The site on MGC131203 protein mixes two kinds of chemistry. Acidic and basic side chains lie beside exposed valines and isoleucines, so a binder has to cover nonpolar surface without leaving the neighbouring charges buried and unpaired.

The target sequence: MANIQLSEDSVRIITVTKETSLGLSLVGGISRTEELLIFIKDIIPGGDCHKDGRLKPGDQLVSINKESLVGVSCEQAKCILNRAKLRKGPIWEIAFITLGREH

The starting nanobody: EVQLVESGGGLVQPGGSLRLSCTASGMLHLILRMGWYRQAPGNQRELAATITIFGRINYADSVKGRFTISRDKNTVYLQMNSLKPEDTAVYYCHLRLLVGETTTEDYWGQGTQVTVSS

This is the structural model for those sequences.
Amino acid sequence: MANIQLSEDSVRIITVTKETSLGLSLVGGISRTEELLIFIKDIIPGGDCHKDGRLKPGDQLVSINKESLVGVSCEQAKCILNRAKLRKGPIWEIAFITLGREH
Amino acid sequence: EVQLVESGGGLVQPGGSLRLSCTASGMLHLILRMGWYRQAPGNQRELAATITIFGRINYADSVKGRFTISRDKNTVYLQMNSLKPEDTAVYYCHLRLLVGETTTEDYWGQGTQVTVSS
């Protein structure tokens, strides 16, 4: 839908066990109001998010480990993911919006 | 524990300006919305300005064009210009957090007095 799920009340947060790699392929998008958005392009088989199962291709990513992905370029998002990979700790904390699959 | 520290209130003449700030600290998970509500004597608390995690801003009609809300990480600011006597109120910082998968919690500051008087 053209109304891109930008309600803060649609944001969900999950904690994914960190074992190997996050396992997400990202793609950038732009809303009708020109906000930069980050979406899941693909979920890599065998990665931590695939094993968890709650994320799907097309979901919008809002933050990872408390670092915002709203208003960032795809390059900035890759930097944020790299920092999250290097952070010690047992989890990926992921905030996201399910686009079109629960509405 | 979540704490909100408000500052910037005071006494100002009509036409003057004040800048409110509110810094959230403690066990902040994800801030969905921050903003300011106000309560004048004898009135109910009402929205003045809010800003969401997506940067969407909502102003009360009575302050639109005179107040500007902005956010820098865990701090929210309210620039109040062209102040009028009817802006006199206690201004409360408000914070909405996402603290569970879909569970939200609301937190309020102690309030800061703004008085606009000759």
């Amino acid at each position: 839908m053209a109304n891109i799920q930008l309600s803060e009340d649609s944001v969900r947060i999950i904690t994914v066990t960190k074992e190997t790699s996050l396992g997400l392929s990202l793609v950038g998008g732009i809303s009708r109001t020109e906000e930069l958005l980050i979406f899941i392009k693909d979920i890599i088989p065998g990665g931590d998010c695939h094993k968890d199962g709650r994320l799907k291709p097309g979901d919008q990513l809002v933050s990872i480990n408390k670092e915002s992905l709203v208003g960032v370029s795809c390059e900035q998002a890759k930097c944020i993911l790299n920092r999250a990979k290097l952070r010690k700790g047992p989890i990926w904390e992921i905030a996201f919006i399910t686009l079109g699959r629960e509405h | 524990e979540v704490q909100l520290v408000e500052s910037g209130g005071g006494l100002v003449q009509p036409g003057g300006s004040l800048r409110l700030s509110c810094t959230a600290s403690g066990m902040l998970h994800l801030i969905l919305r921050m903003g300011w509500y106000r309560q004048a004597p004898g009135n109910q608390r009402e929205l003045a300005a809010t800003i969401t995690i997506f940067g969407r801003i909502n102003y009360a009609d009575s302050v639109k064009g005179r107040f500007t809300i902005s956010r820098d990480k865990n701090t929210v600011y309210l620039q109040m210009n062209s102040l009028k006597p009817e802006d006199t109120a206690v201004y409360y910082c408000h914070l909405r957090l996402l603290v569970g998968e879909t569970t939200t919690e609301d937190y309020w500051g102690q309030g800061t007095q703004v008085t606009v008087s000759s």

Every structure here is a model, and computation rather than measurement decides whether an edit strengthens binding, weakens it or leaves it alone. Residues are numbered sequentially along each chain, not by an antibody scheme. Edits are always in the binder, and each mutant is compared with the parent, the best design so far.

At the start, CDR1 and CDR2 of the binder gather around target E8 and the nonpolar residues near it. CDR3 lies along the target strand from R12 to I14, and binder R96 forms a salt bridge with target D9.

T52R is predicted to bind far worse. In the parent, this CDR2 threonine packs against target E8. Arginine might seem a natural partner for a glutamate, but the mutant has no reliable placement on the target. Binder R33 already pairs with E8, and a second long cation may not fit.

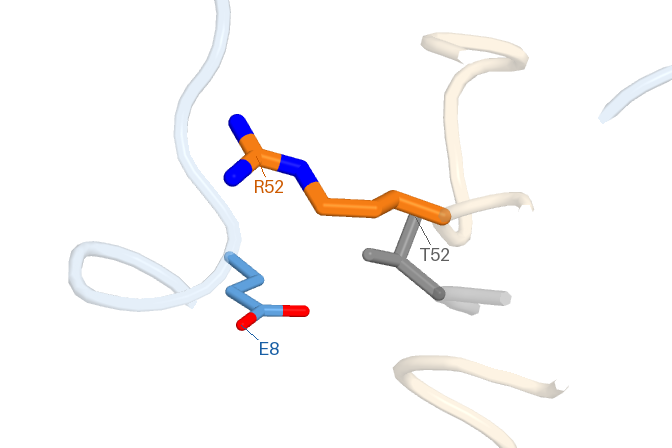
T52R beside target E8, with the old side chain in gray, the new one in orange and the target in blue. Only one of the repeated predictions is pictured each time, with dashes for its possible hydrogen bonds; only those that persist from model to model count as bonds in the text.

R96E with E101D is expected to reduce affinity sharply, and no convincing complex emerges. The first edit turns the CDR3 partner of target D9 into a like charge. The second shortens a glutamate that forms salt bridges with target R12 and R54 and rests on I14. Repulsion or lost reach could each be responsible.

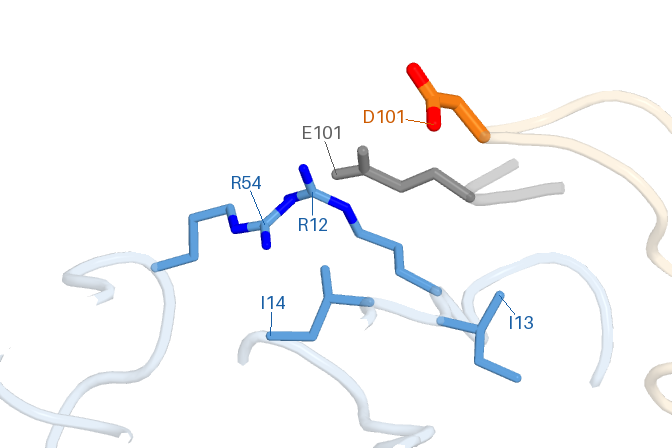
E101D overlaid on the parent's pose, with target R12, I13, I14 and R54.

I53T with F54D is strongly deleterious in the prediction, leaving the binding mode unresolved. Binder I53 only grazes the target, but F54 packs against target L6, S7, E8, V11, V62, V70 and I97. Aspartate would put a charge into that largely nonpolar patch, a likely cost, although the two edits are not separated.

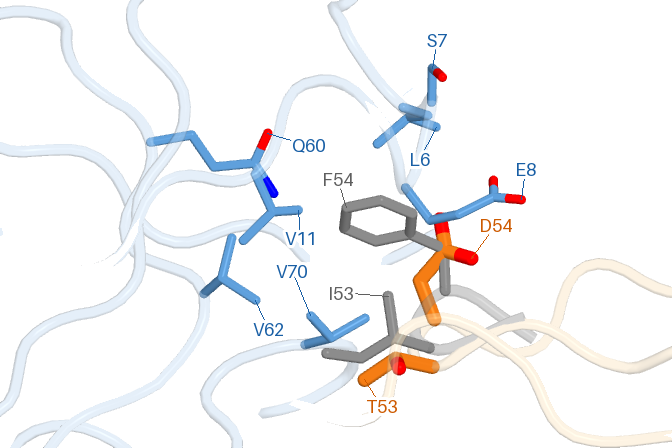
F54D and I53T overlaid on the parent's pose, with target L6, E8, V11, V62 and V70.

H29D with T52N is inferior by the score. The parent's H29, in CDR1, brushes target K66, and its T52 sits against target E8. An aspartate could in principle attract the lysine, but the mutant's placement is too uncertain to show new contacts or to assign blame.

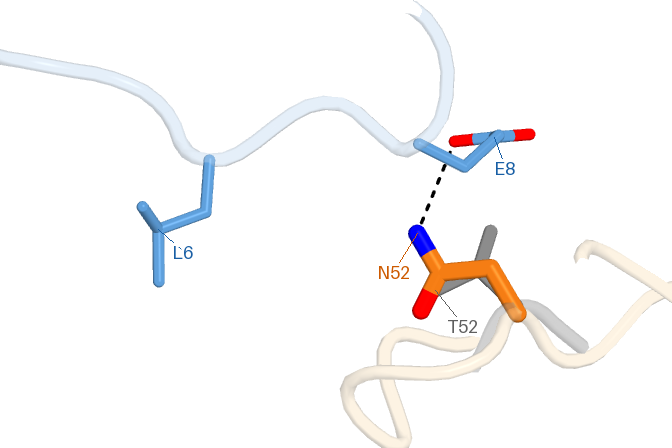
T52N with target L6 and E8.

H29T alone is predicted to be neutral, so the parent stays. Threonine makes the same glancing contact with target K66 as histidine, and binder I53 now packs on target V62. The imidazole ring seems to contribute little.

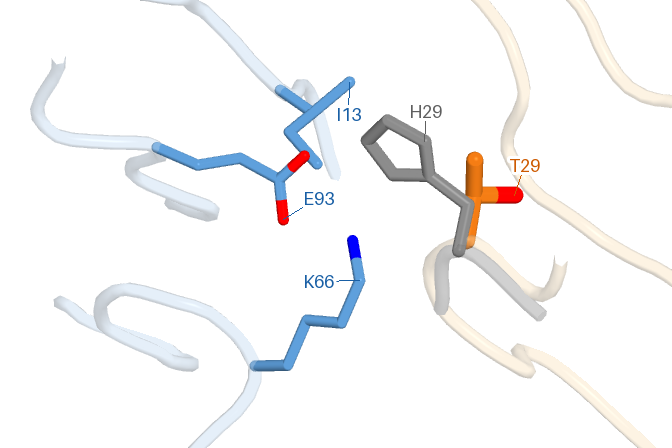
H29T with target I13, K66 and E93.

F54L, L98M and E101D together are predicted to bind much worse, with no dependable pose. The edits remove the CDR2 aromatic ring, replace the branched CDR3 leucine lying on target V11, R12 and I13 with a more flexible chain, and shorten the glutamate. Each keeps its broad chemical class, which suggests that shape or length matters at one or more of these positions.

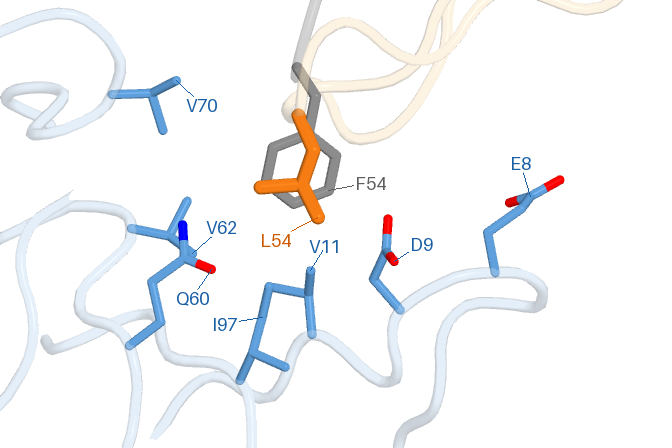
F54L with target E8, V11, V62, V70 and I97.

F54Y is expected to reduce affinity greatly. It adds just a hydroxyl to the ring covering target V11, V70 and I97, yet the model can no longer place the binder with confidence. The patch plausibly has neither room nor a hydrogen-bond partner for that oxygen.

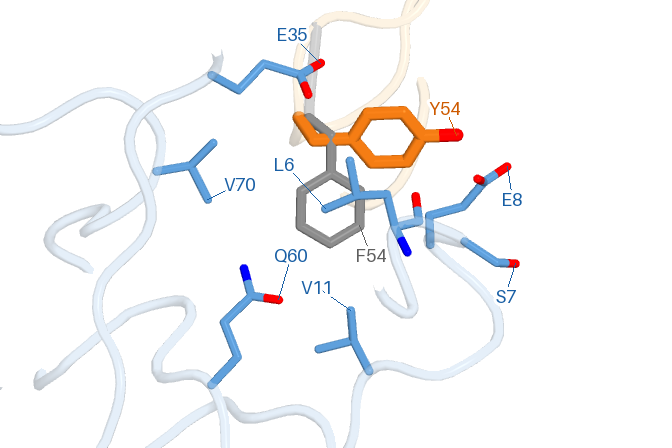
F54Y overlaid on the parent's pose, with target L6, E8, V11 and V70.

L98Y is far inferior by the score and also yields no credible complex. Leucine fits against target V11, R12 and I13, and a larger, rigid ring may hold CDR3 away from that strand.

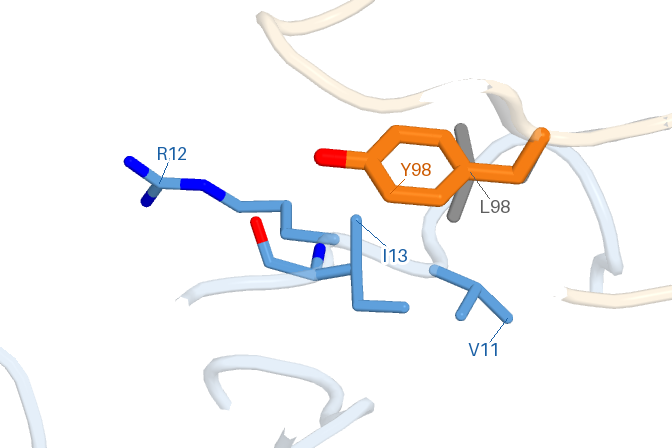
L98Y overlaid on the parent's pose, with target V11, R12 and I13.

T52L is predicted to be highly deleterious, and its position on the target is undetermined. Leucine brings more bulk and no polar group to the contact with target E8. Taken with the arginine result, this suggests that the space suits a small, polar side chain.

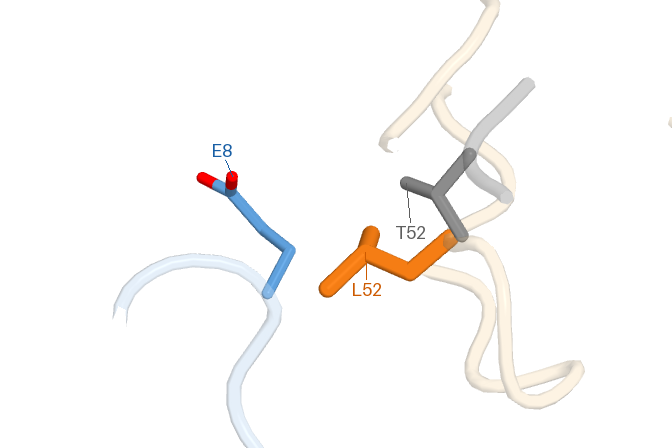
T52L beside target E8.

T52N, G100S and E101Y together are expected to enhance affinity, and this mutant becomes the parent. Binder N52 hydrogen-bonds to target E8, where threonine only packed, while S100 skims target I13 as glycine did. Binder Y101 gives up the salt bridges to target R12 and R54. It packs on R12 and I14, keeps the backbone hydrogen bond with I13 and adds a hydrogen bond to target E102.

A ring can cover both an isoleucine and the flank of an arginine, which may repay the lost charge pairs, but no edit can be credited alone. T52N also appeared in an inferior mutant with H29D, so its companions evidently matter.

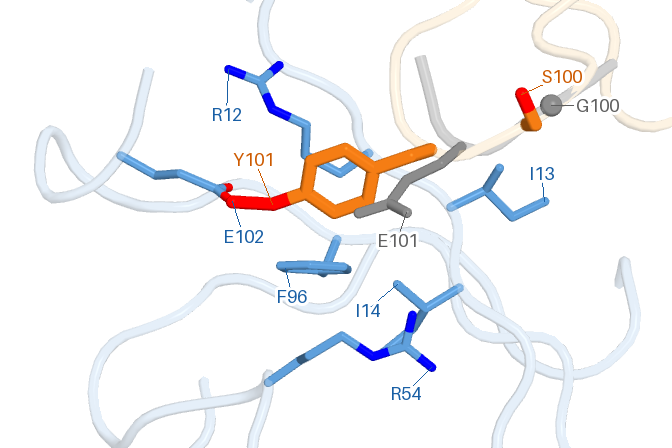
E101Y and G100S with target R12, I13, I14, R54 and E102.

L30Y with S100N is predicted to bind far worse than this new parent, without a trustworthy pose. Binder L30 packs on target I13 from CDR1, and S100 lightly meets the same residue from CDR3. Both edits add bulk, so crowding around I13 is a reasonable guess.

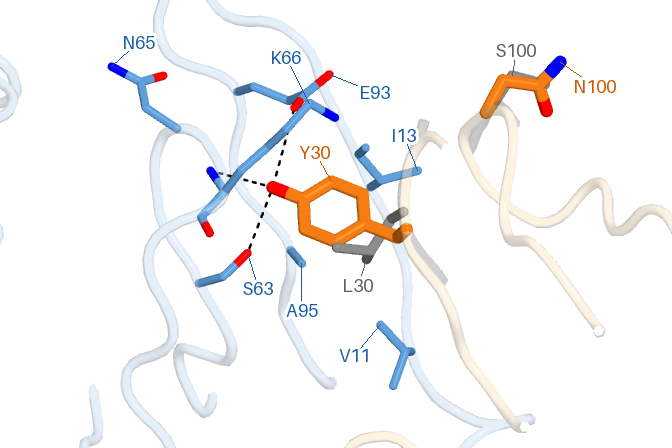
L30Y and S100N with target V11, I13, K66 and E93.

L28I with H29T is superior by the score, and both edits are carried forward. Before, binder L28 had no consistent contact and H29 only brushed target K66. Now I28 and T29 each make a hydrogen bond to K66 involving backbone. Two beta-branched residues may hold CDR1 in a shape that suits the lysine. H29T alone was neutral in the starting design, so the gain may need I28, the pair or the newer background.

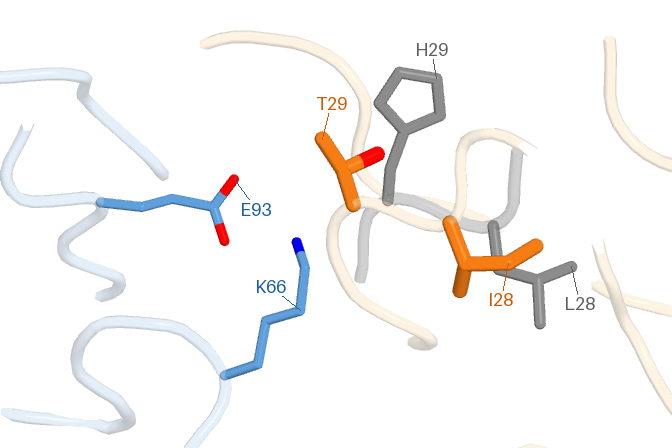
H29T and L28I with target K66 and E93.

F54M, S100W and Y101R together are expected to reduce affinity severely, and the model settles on no clear complex. Methionine replaces the ring on the target's nonpolar patch, and tryptophan adds great bulk near target I13. Arginine brings a like charge toward target R12, replacing a tyrosine that in this parent packs on target R12, I14 and H103 and hydrogen-bonds to H103. Any of these could account for the loss.

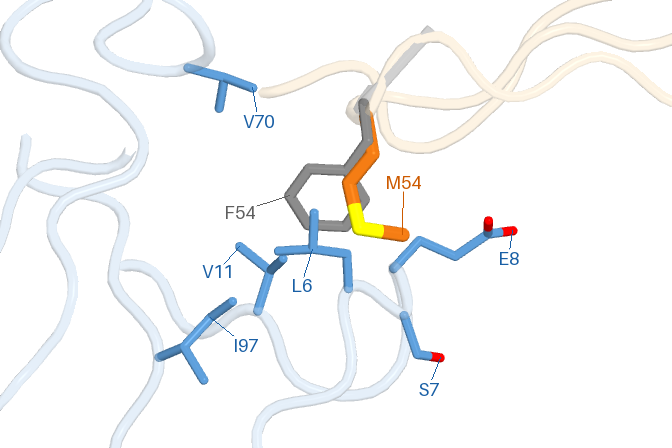
F54M overlaid on the parent's pose, with target L6, V11, V70 and I97.

R33P is predicted to be very deleterious and leaves the placement in doubt. It removes the CDR1 salt bridge to target E8. Proline also restricts the backbone and lacks an amide hydrogen, so the damage may extend beyond the lost charge.

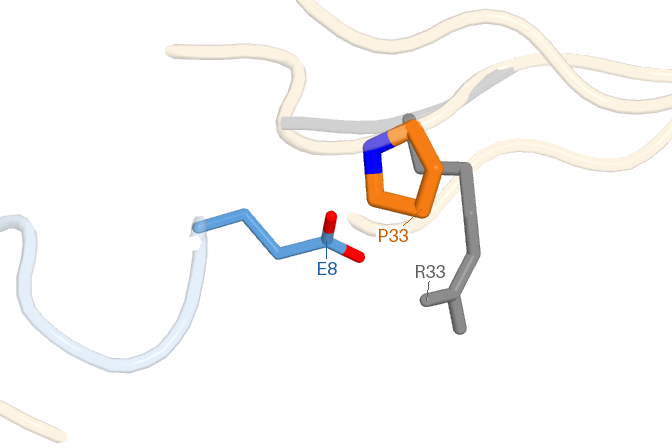
R33P overlaid on the parent's pose, with target E8.

T29H, R56Q and Y101I together are far inferior by the score. Binder H29 returns to a faint contact with target K66 in place of the hydrogen bond, and L30 loses its packing on target I13. Binder Q56 hydrogen-bonds to the backbone of target L6, whereas R56 bonded to target T33. Binder I101 keeps the backbone bond with target I13 but none of the tyrosine's contacts with R12, I14 and H103. The interface thins in several places, and the cost cannot be divided among the edits.

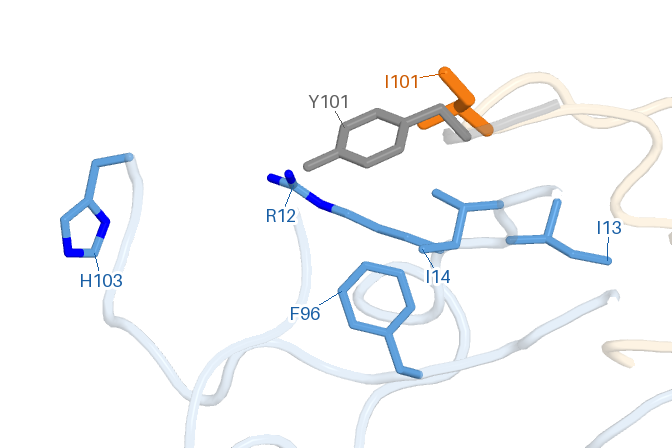
Y101I with target R12, I13, I14 and H103.

T102D is predicted to bind better and joins the parent. Both threonine and aspartate at this CDR3 position pack against target R12, and no new salt bridge appears, so the contacts do not explain the gain. A negative charge near the arginine may help through longer-range attraction.

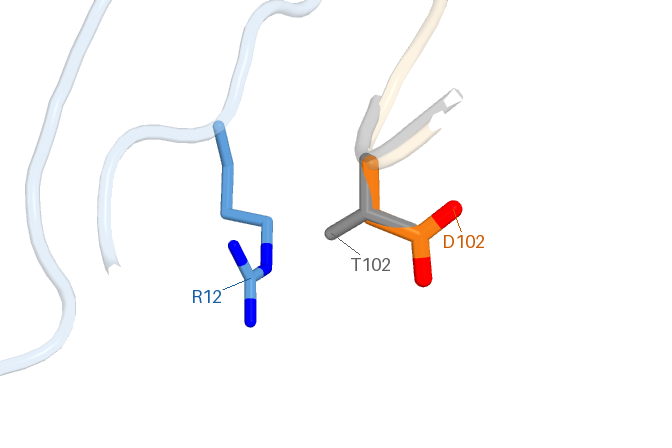
T102D beside target R12.

N58K with R96K is expected to leave affinity about the same, and neither edit is kept. Binder position 58 has no persistent contact with either side chain. Binder R96, originally in a salt bridge with target D9, only grazes it in this parent, so little appears to be lost when lysine makes no steady contact.

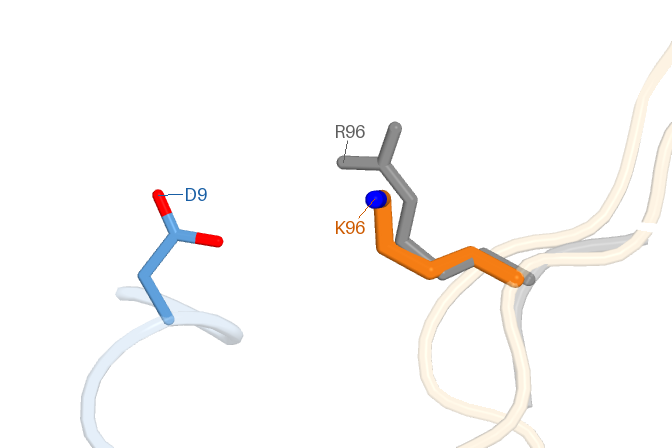
R96K with target D9.

I57K, N58K and R96K together are predicted to be neutral, and the parent stands. Binder positions 57 and 58 in CDR2 have no lasting contact before or after, and K96 again gives up only a faint touch on target D9. Added charge away from the interface seems to make little difference.

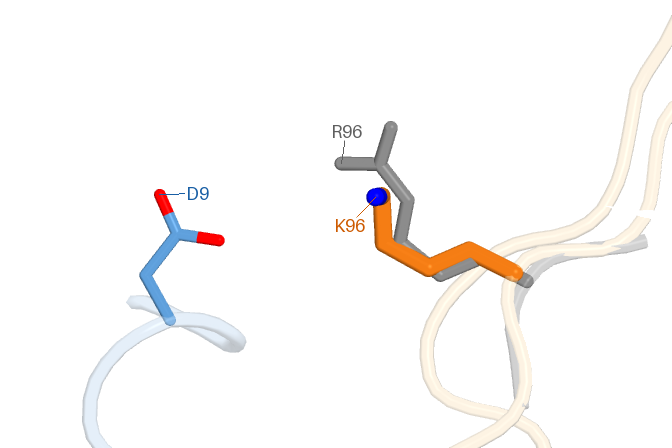
R96K, from the triple mutant, with target D9.

The best design overall carries L28I, H29T, T52N, G100S, E101Y and T102D. It is predicted to bind far better than the start, although its modelled interface is only moderately certain.

Its sequence: EVQLVESGGGLVQPGGSLRLSCTASGMITLILRMGWYRQAPGNQRELAATINIFGRINYADSVKGRFTISRDKNTVYLQMNSLKPEDTAVYYCHLRLLVSYDTTEDYWGQGTQVTVSS

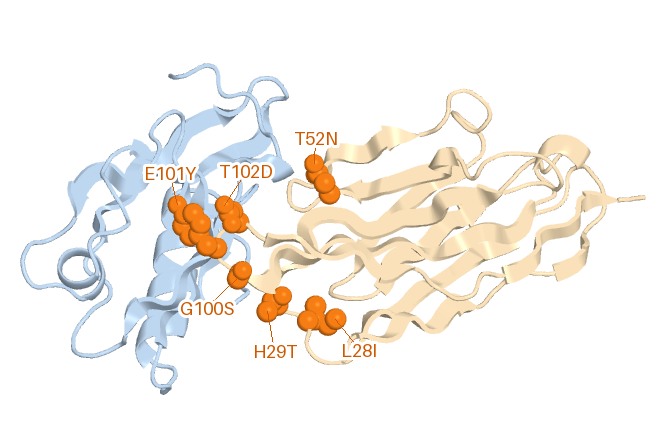
The whole final complex, with the target in pale blue, the binder in pale orange and side chains that differ from the start as orange spheres.

The predictions favor a binder that covers the target's L6, V11, V62, V70 and I97 patch with phenylalanine at position 54, supported by L32 and I53. At target E8, they favor arginine at binder position 33 and a small polar residue at 52, asparagine in the best design. Along the target's R12 to I14 strand, they favor leucine at binder position 98, acid at 102 and, as part of combined changes, tyrosine at 101 with its backbone bonded to I13. Binder I28 and T29 together engage target K66, L30 rests on target I13, and R56 reaches target T33 and E35. Binder positions 57, 58 and 96 tolerate lysine in the improved design without predicted benefit.

The predictions disfavor a hydroxyl on the binder's F54 ring, arginine or leucine at 52, tyrosine at 98 and proline at 33. Other replacements at 54, and extra bulk at 30 and 100, appear only in combinations and warrant caution on weaker evidence.